# Fitting a minibinder to a GNAT acetyltransferase

How do you hold on to a surface that is greasy in the middle and charged around the edges? This site, on a GNAT family acetyltransferase from Rhodobacterales, is a mostly helical patch of leucines, alanines and a tryptophan, bordered by arginines. A binder has to shield the nonpolar part from water while living with those positive charges.

The target sequence, which may be one domain of the full protein: MIVSSGLPPGQTADAARLYWQAFGGKLHRVLGPEDRALAFIAQVVDPGHVISATDAGGTLIGIAGFKTHRGAFVAGGLRDLVRFYGLAGALWRSALLSLLARDTENRRMLTDGLAVAAPARGHGVGTALIDALSQEARRRGYPGLRLDVVDTNPRAQALYTRLGFEIEKETSIGPLRHIFGFRRTITMVRPV

The starting design, a 63-residue minibinder that meets the target with two helices: MSLVERLEELFDVFVRILRELMELYDDAEGDDEERRRIVRIFMRFIRIGRRAERLFVEEERRR

A model of the two together, with the target as the first chain:
């Protein structure tokens, strides 16, 4: 397994598929159908805001996206949504995404898109990605990592606890639960 | 004012309405009936956006 800063050339489509496999259930009502969502995500991926893991054959097996004051892994805006969903479609989609988004703090580096391919799970890929994210946060001058876990994913919460993250707060998403299928986000943090 | 600027204003109004509904939902903590009413209104606005999108697709197909 090779862990690298950034996304290797030619792998944006694979990165979009990994992202959608991990987050598509929450995002389907806003970005679906899948083929359109994959095209949108592949267009707006910033390869400079991700840590990638590849196997010996060069296949992408994991990603860990992050957000800084300079950008984000999945960075698209209203103009990008108009391109893929039209004017009317972009209006309600971008409104919902903007209400869900968490980008008000600059104290910690926000992890946004940790995904490991199903065949590669249980082989330390997630741990390696988090360790590389910590190195990236240190290099960029952040004192820690932050990630948000949905309340319907206790396995992810347990994993991040084992990796040294501690719960900082829980935040209700209110009526957005009827769109995204979860009720609360759990903010977890780790010093780097 | 250009068409693009008018559409950006509609986006801002739409987001503000939804944000206000989220605040009303939070303020209604402990009042399940009021919260259900607020959710119905919130979802009505979402359905309006979805219906508008369908109408634009139909108009483009006919051109």
């Amino acid at each position: 397994m090779i862990v690298s800063s950034g996304l290797p050339p030619g792998q944006t489509a694979d990165a979009a598929r990994l992202y959608w496999q991990a987050f598509g259930g929450k995002l389907h009502r806003v970005l679906g159908p899948e083929d359109r969502a994959l095209a949108f995500i592949a267009q707006v991926v910033d390869p400079g805001h991700v840590i990638s893991a590849t196997d010996a054959g060069g296949t992408l097996i994991g990603i860990a996206g992050f957000k800084t004051h300079r950008g984000a892994f999945v960075a698209g805006g209203l103009r990008d949504l108009v391109r893929f969903y039209g004017l009317a479609g972009a209006l309600w989609r971008s409104a919902l995404l903007s209400l869900l988004a968490r980008d008000t703090e600059n104290r910690r580096m926000l992890t946004d898109g940790l995904a490991v391919a199903a065949p590669a799970r249980g082989h330390g890929v997630g741990t390696a990605l988090i360790d590389a994210l910590s190195q990236e946060a240190r290099r960029r001058g952040y004192p820690g990592l932050r990630l948000d876990v949905v309340d319907t994913n206790p396995r992810a919460q347990a994993l991040y606890t084992r990796l040294g993250f501690e719960i900082e707060k829980e935040t209700s998403i209110g009526p957005l639960r009827h769109i995204f299928g979860f009720r609360r986000t759990i903010t977890m943090v780790r010093p780097v | 004012m250009s068409l693009v600027e008018r559409l950006e204003e509609l986006f801002d109004v739409f987001v503000r309405i939804l944000r206000e509904l989220m605040e009303l939902y939070d303020d209604a903590e402990g009042d399940d009936e009021e919260r259900r009413r607020i959710v119905r209104i919130f979802m009505r606005f979402i359905r309006i956006g979805r219906r508008a999108e369908r109408l634009f697709v139909e108009e483009e197909r006919r051109r």

All structures here are computed, so every effect on binding is a prediction and not a measurement. Each variant is built from, and compared with, the parent sequence, meaning the best design up to that point. Mutations are always in the binder.

## Y25→L

Y25, on the binder's first helix, rests against target G174 and P175. Can leucine stand in for its ring?

Prediction: The variant underperforms badly in silico, with no reliable bound arrangement. Aromatic rings stack well against proline and the exposed backbone at glycine, and leucine probably lacks the flat face and reach to do the same.

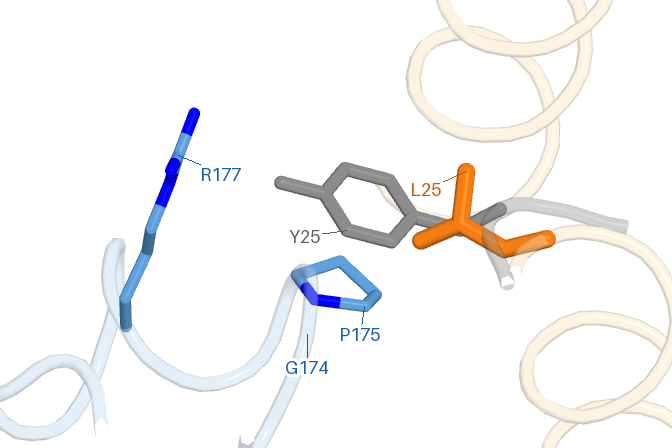
Y25→L near target G174, P175 and R177, with the old side chain in gray, the new one in orange and target residues in blue. Here and below, any dashes link polar atoms that lie close in one sampled model; the discussion ignores those that don't recur across predictions.

## L7→I + M22→T + Y25→E

Binder L7 touches target L87, while M22 lies against target L99, P175 and L176. What happens when isoleucine and threonine take their places, and glutamate replaces Y25?

Prediction: Predicted affinity is far lower, and the binder finds no convincing position. Putting polar groups on the nonpolar surface around target P175 is a plausible cause, though the three mutations cannot be separated.

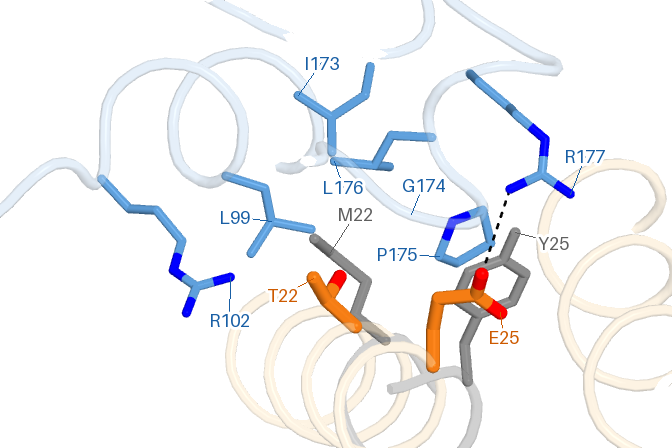
M22→T and Y25→E beside target L99, R102, G174, P175 and L176.

## F42→R

On the binder's second helix, F42 contacts target L96, P175 and L176. Does a long, charged side chain suit that spot?

Prediction: This variant falls far below the parent sequence in silico and yields no dependable complex. Arginine would probably have to shed water among nonpolar neighbors, with no acidic partner to compensate.

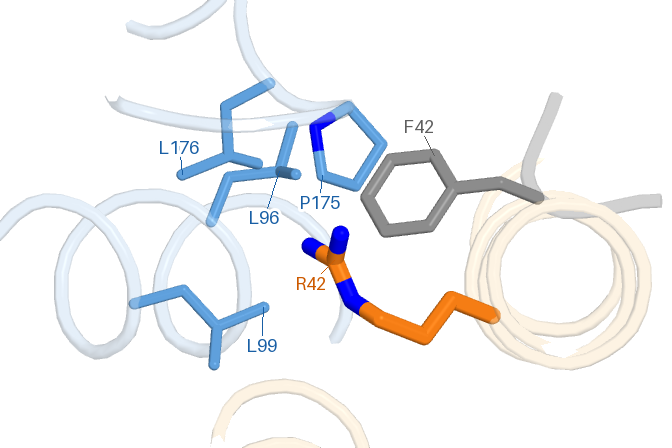
F42→R with target L96, L99, P175 and L176.

## L7→F + Y25→F + I46→F

Binder L7 meets target L87, Y25 covers target G174 and P175, and I46 touches target L96. How does phenylalanine fare at all three positions?

Prediction: Modeled affinity drops sharply, and the binder's placement is uncertain. Larger rings at 7 and 46 could crowd the interface, or the hydroxyl of Y25 could matter. This combination cannot tell us which.

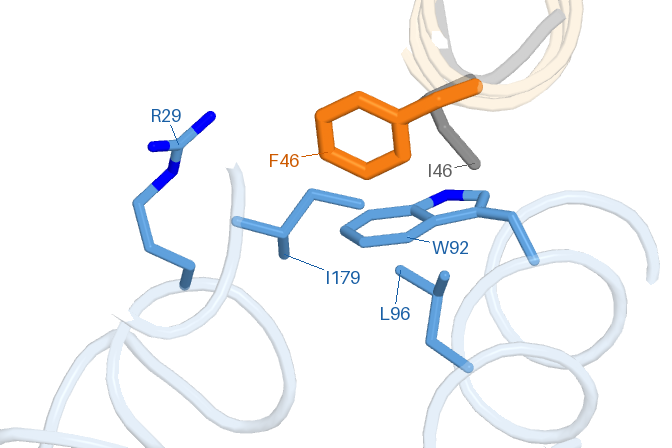
I46→F among target R29, W92, L96 and I179.

## M22→K + V39→I + E53→Y

Binder M22 sits by target L99, P175 and L176, and V39 by target H178. Binder E53 lies against target A88 and G89, hydrogen bonds to W92 and forms a salt bridge with R93. What do lysine, isoleucine and tyrosine do here?

Prediction: The trio underperforms by a wide margin in silico, without a trustworthy pose. Lysine brings charge to a nonpolar patch and tyrosine cannot keep the salt bridge, so either or both may contribute.

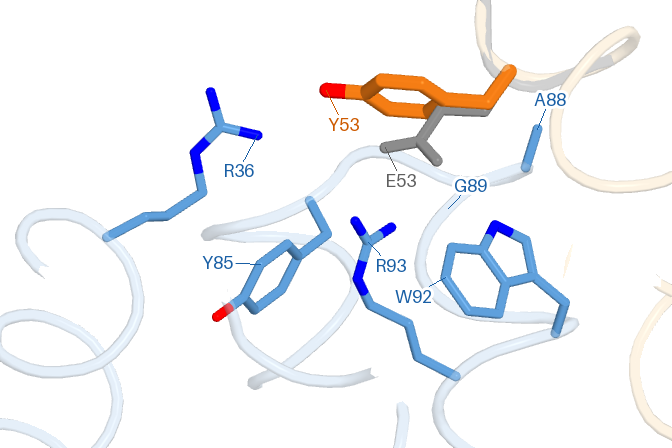
E53→Y, with the variant laid onto the earlier design's pose, near target A88, G89, W92 and R93.

## M22→F + M43→I + E53→Q

Binder M43 contacts target H178 and I179. Suppose it becomes isoleucine, M22 beside target P175 becomes phenylalanine, and E53 opposite target R93 becomes glutamine. How does the binder respond?

Prediction: Again, predicted affinity is much lower and no clear binding mode emerges. Glutamine resembles glutamate in shape but lacks its charge, and both flexible methionines give way to stiffer side chains. Any of these could be responsible.

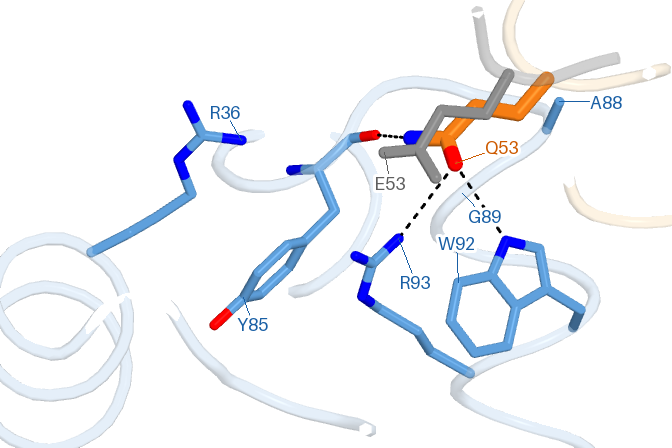
E53→Q near target A88, G89, W92 and R93.

## I46→L

Binder I46 leans on target L96. Does moving its branch one carbon outward make a difference?

Prediction: The leucine variant underperforms in silico. It keeps target L96 and also reaches I179, so the contacts alone do not explain the decline. Branching close to the backbone may fit this space better.

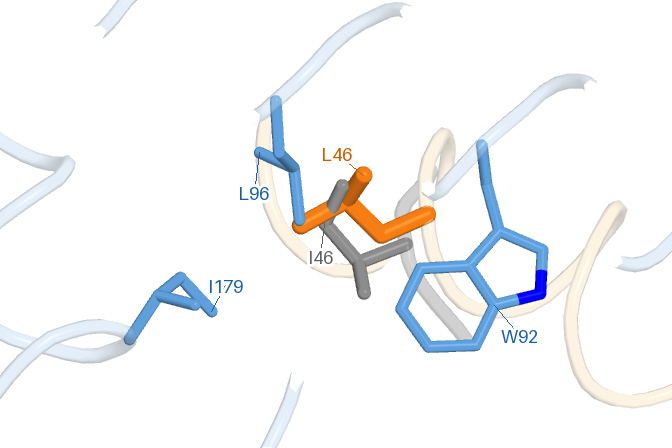
I46→L with target W92, L96 and I179.

## R19→F

R19, on the binder's first helix, lies against target L99. What does an aromatic ring offer next to that leucine?

Prediction: Predicted affinity falls steeply, leaving no credible docked structure. The original contact gives little explanation. Perhaps arginine suits the spot because its carbon chain can touch leucine while its tip stays in water.

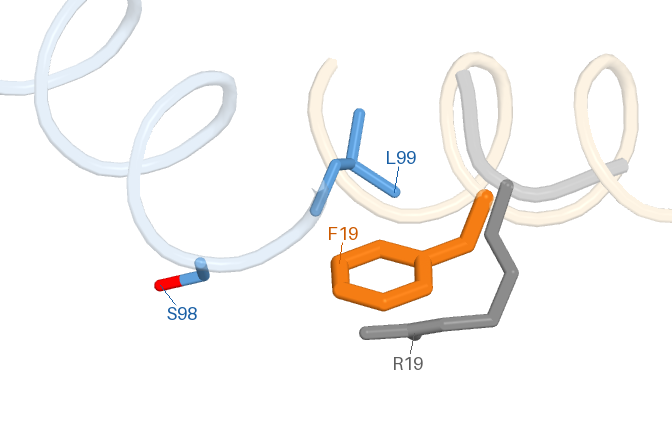
R19→F beside target S98 and L99.

## E53→K

Binder E53 pairs with target R93 and hydrogen bonds to target W92. What follows from reversing its charge?

Prediction: Computed affinity is lower. K53 still touches target A88, G89 and W92, but the hydrogen bond and salt bridge are gone, and its positive charge probably repels nearby R93. The first helix also changes partners: binder F11 trades target L78, S94 and A95 for W92, while binder V4 meets target L87 and R19 hydrogen bonds to the backbone of target S98.

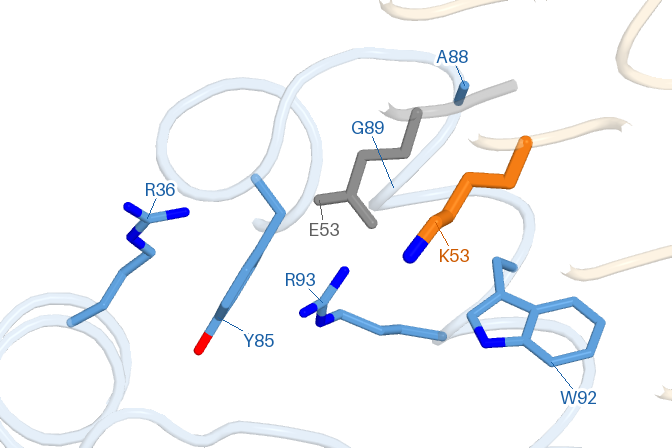
E53→K facing target A88, G89, W92 and R93.

## R50→E

Binder R50 rests on target W92, close to target R29. What does a charge reversal do at this position?

Prediction: The variant outperforms in silico and becomes the parent sequence. E50 retains the W92 contact and forms a salt bridge with R29, so the gain likely comes from turning repulsion into attraction. Elsewhere, binder V4 now touches target R79.

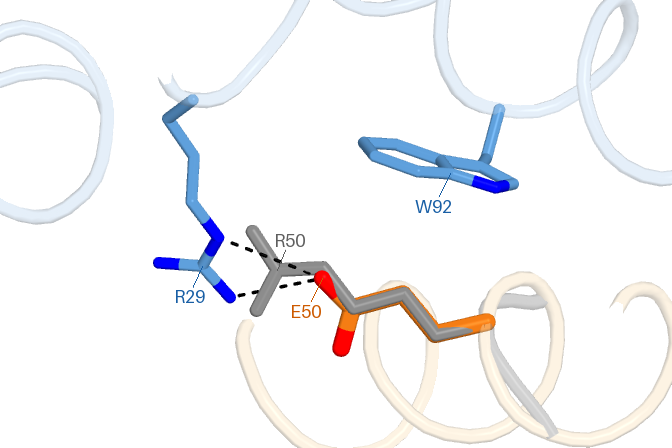
R50→E with target R29 and W92.

## F14→A

In the updated parent sequence, F14 contacts target L91, W92 and A95. What happens when its ring is cut back to a methyl group?

Prediction: Predicted affinity is higher, and A14 is carried forward. Alanine only grazes target A95, but new contacts appear along the first helix: binder L7 with target L91, E8 with target L78, and F11 with target S98. The ring may have been propping this helix away from a closer fit.

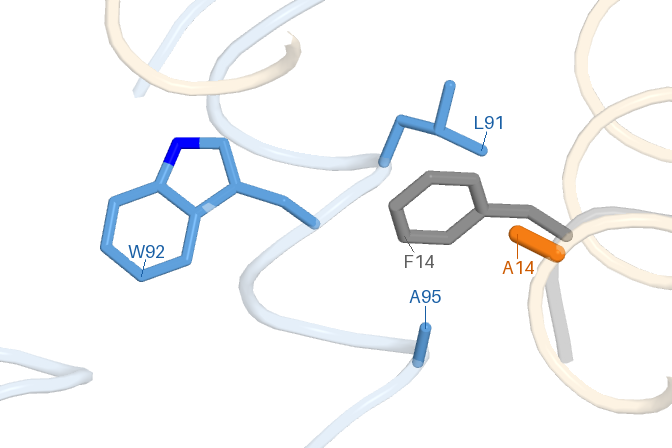
F14→A opposite target L91, W92 and A95.

## G49→R

Binder G49 makes only glancing contact with target A88 and W92. What does arginine do in its place?

Prediction: It underperforms heavily in silico, and the complex no longer has a well-defined pose. A glycine already within reach of the target suggests a tight gap, where arginine's bulk and positive charge could both be unwelcome.

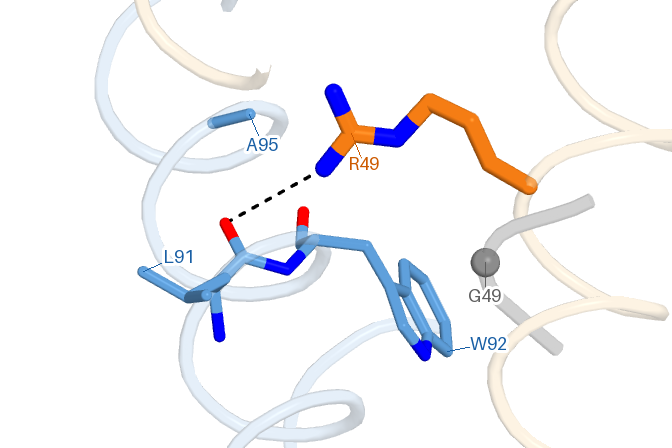
G49→R near target L91, W92 and A95.

## L10→W + V15→I + V39→S

Binder L10, V15 and V39 touch target L91, A95 and H178, respectively. How does enlarging the first two and making the third small and polar play out?

Prediction: The result is a much lower predicted affinity. I15 adds target L99 to its A95 contact, but W10 has no consistent target partner and S39 merely brushes target P175 and H178. Binder L7 and E8 lose target L78, and V4 moves from target R79 to L87. A displaced first helix may be the problem, though no single mutation can be blamed.

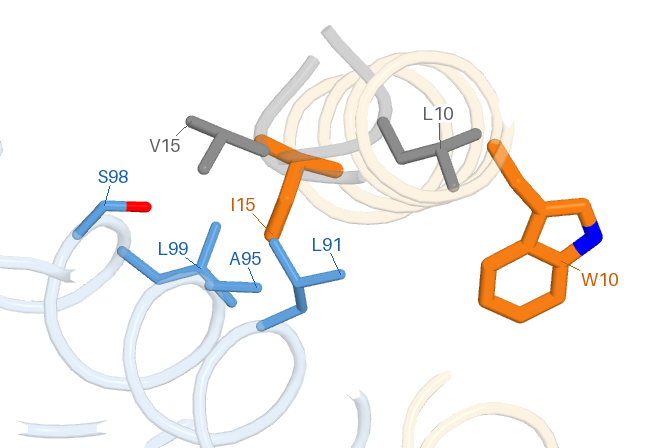
V15→I and L10→W with target L91, A95, S98 and L99.

## F11→Y

Binder F11 nestles among target L78, S94, A95 and S98. What does adding a hydroxyl change?

Prediction: Predicted affinity is essentially unchanged, and the parent sequence keeps F11. Tyrosine preserves those contacts and adds a hydrogen bond to target S98. That bond may only repay the cost of taking the hydroxyl out of water.

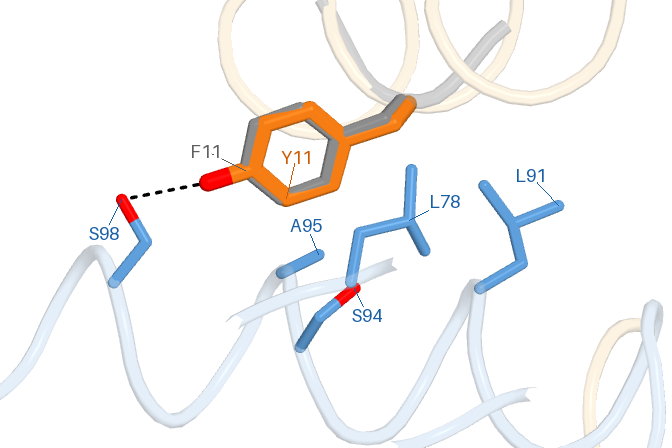
F11→Y among target L78, L91, S94, A95 and S98.

## L7→W + L18→Y + F56→Y

Binder L7 now contacts target L78, L87 and L91. Binder L18 touches target L99, and F56 touches target A88. How do larger, aromatic side chains fare at these positions?

Prediction: Together they strongly underperform in silico. Y18 extends to target A95 and L96, Y56 to target L87, and binder I46 to target I179, while W7 loses target L78. The added bulk may disturb the fit despite the new contacts, but the individual effects are unresolved.

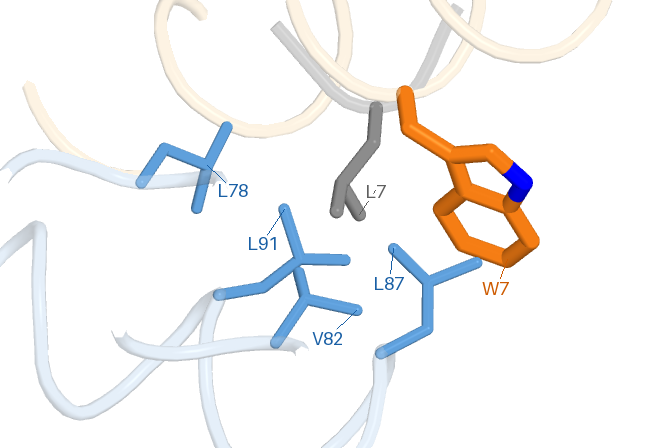
L7→W near target L78, V82, L87 and L91.

## V4→M + I38→V + I46→V

Binder V4 touches target R79, I38 has no persistent target contact, and I46 rests on target L96. What comes of lengthening the first and trimming the other two?

Prediction: This combination outperforms in silico, and all three mutations are kept. M4 reaches target V82 as well as R79, V46 touches target L96 and I179, and V38 remains away from the target. Better packing is plausible, but the credit cannot be assigned. Leucine at 46 also reached I179 and underperformed, so that contact alone is not enough.

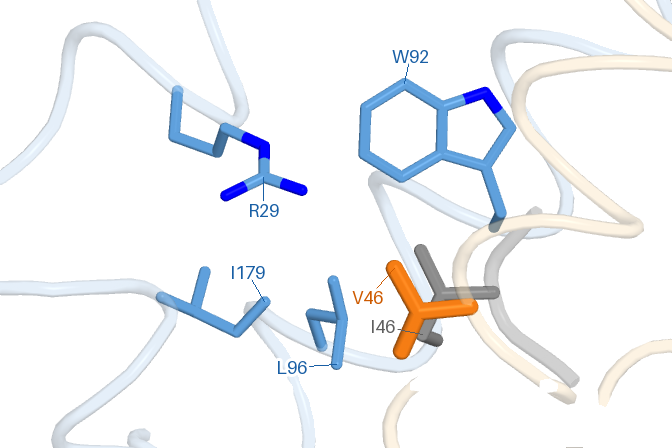
I46→V with target R29, W92, L96 and I179.

## The resulting design

The best design overall carries V4→M + F14→A + I38→V + I46→V + R50→E. It far outperforms the starting design in silico, and its interface is modeled with confidence.

Its sequence: MSLMERLEELFDVAVRILRELMELYDDAEGDDEERRRVVRIFMRFVRIGERAERLFVEEERRR

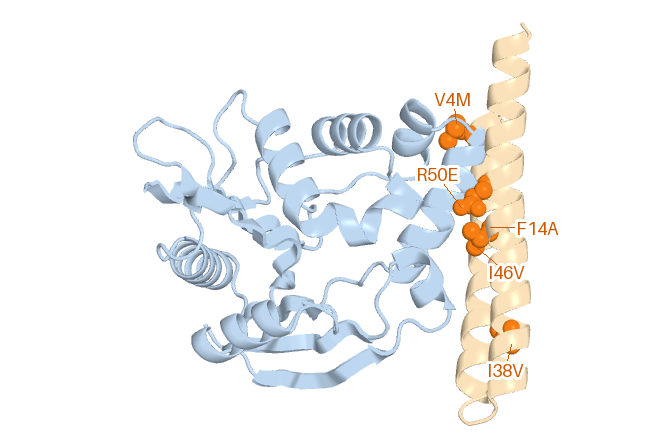
The whole final complex, with the target in pale blue, the binder in pale orange and side chains that differ from the start as orange spheres.

## What this target wants

The predictions favor a well-fitted nonpolar face. On the binder's first helix, M4, L7, L10, V15 and L18 follow the target surface from L78 to L99, along with phenylalanine or tyrosine at 11. Around target P175, L176 and I179, the interface rests on binder M22, Y25, V39, F42 and M43. Single mutations support keeping Y25, F42 and nearby R19, while the evidence for the methionines comes only from combinations.

At the charged border, the models favor glutamate at binder positions 50 and 53, opposite target R29 and R93. They also favor small side chains in what appear to be tight spaces: alanine at 14, glycine at 49, and valine or isoleucine at 46.

What they disfavor is positive charge facing the target's arginines, charge within the nonpolar patch, and bulk where the helices approach closely. An extra contact does not by itself raise predicted affinity, and removing a large side chain can let its neighbors fit better.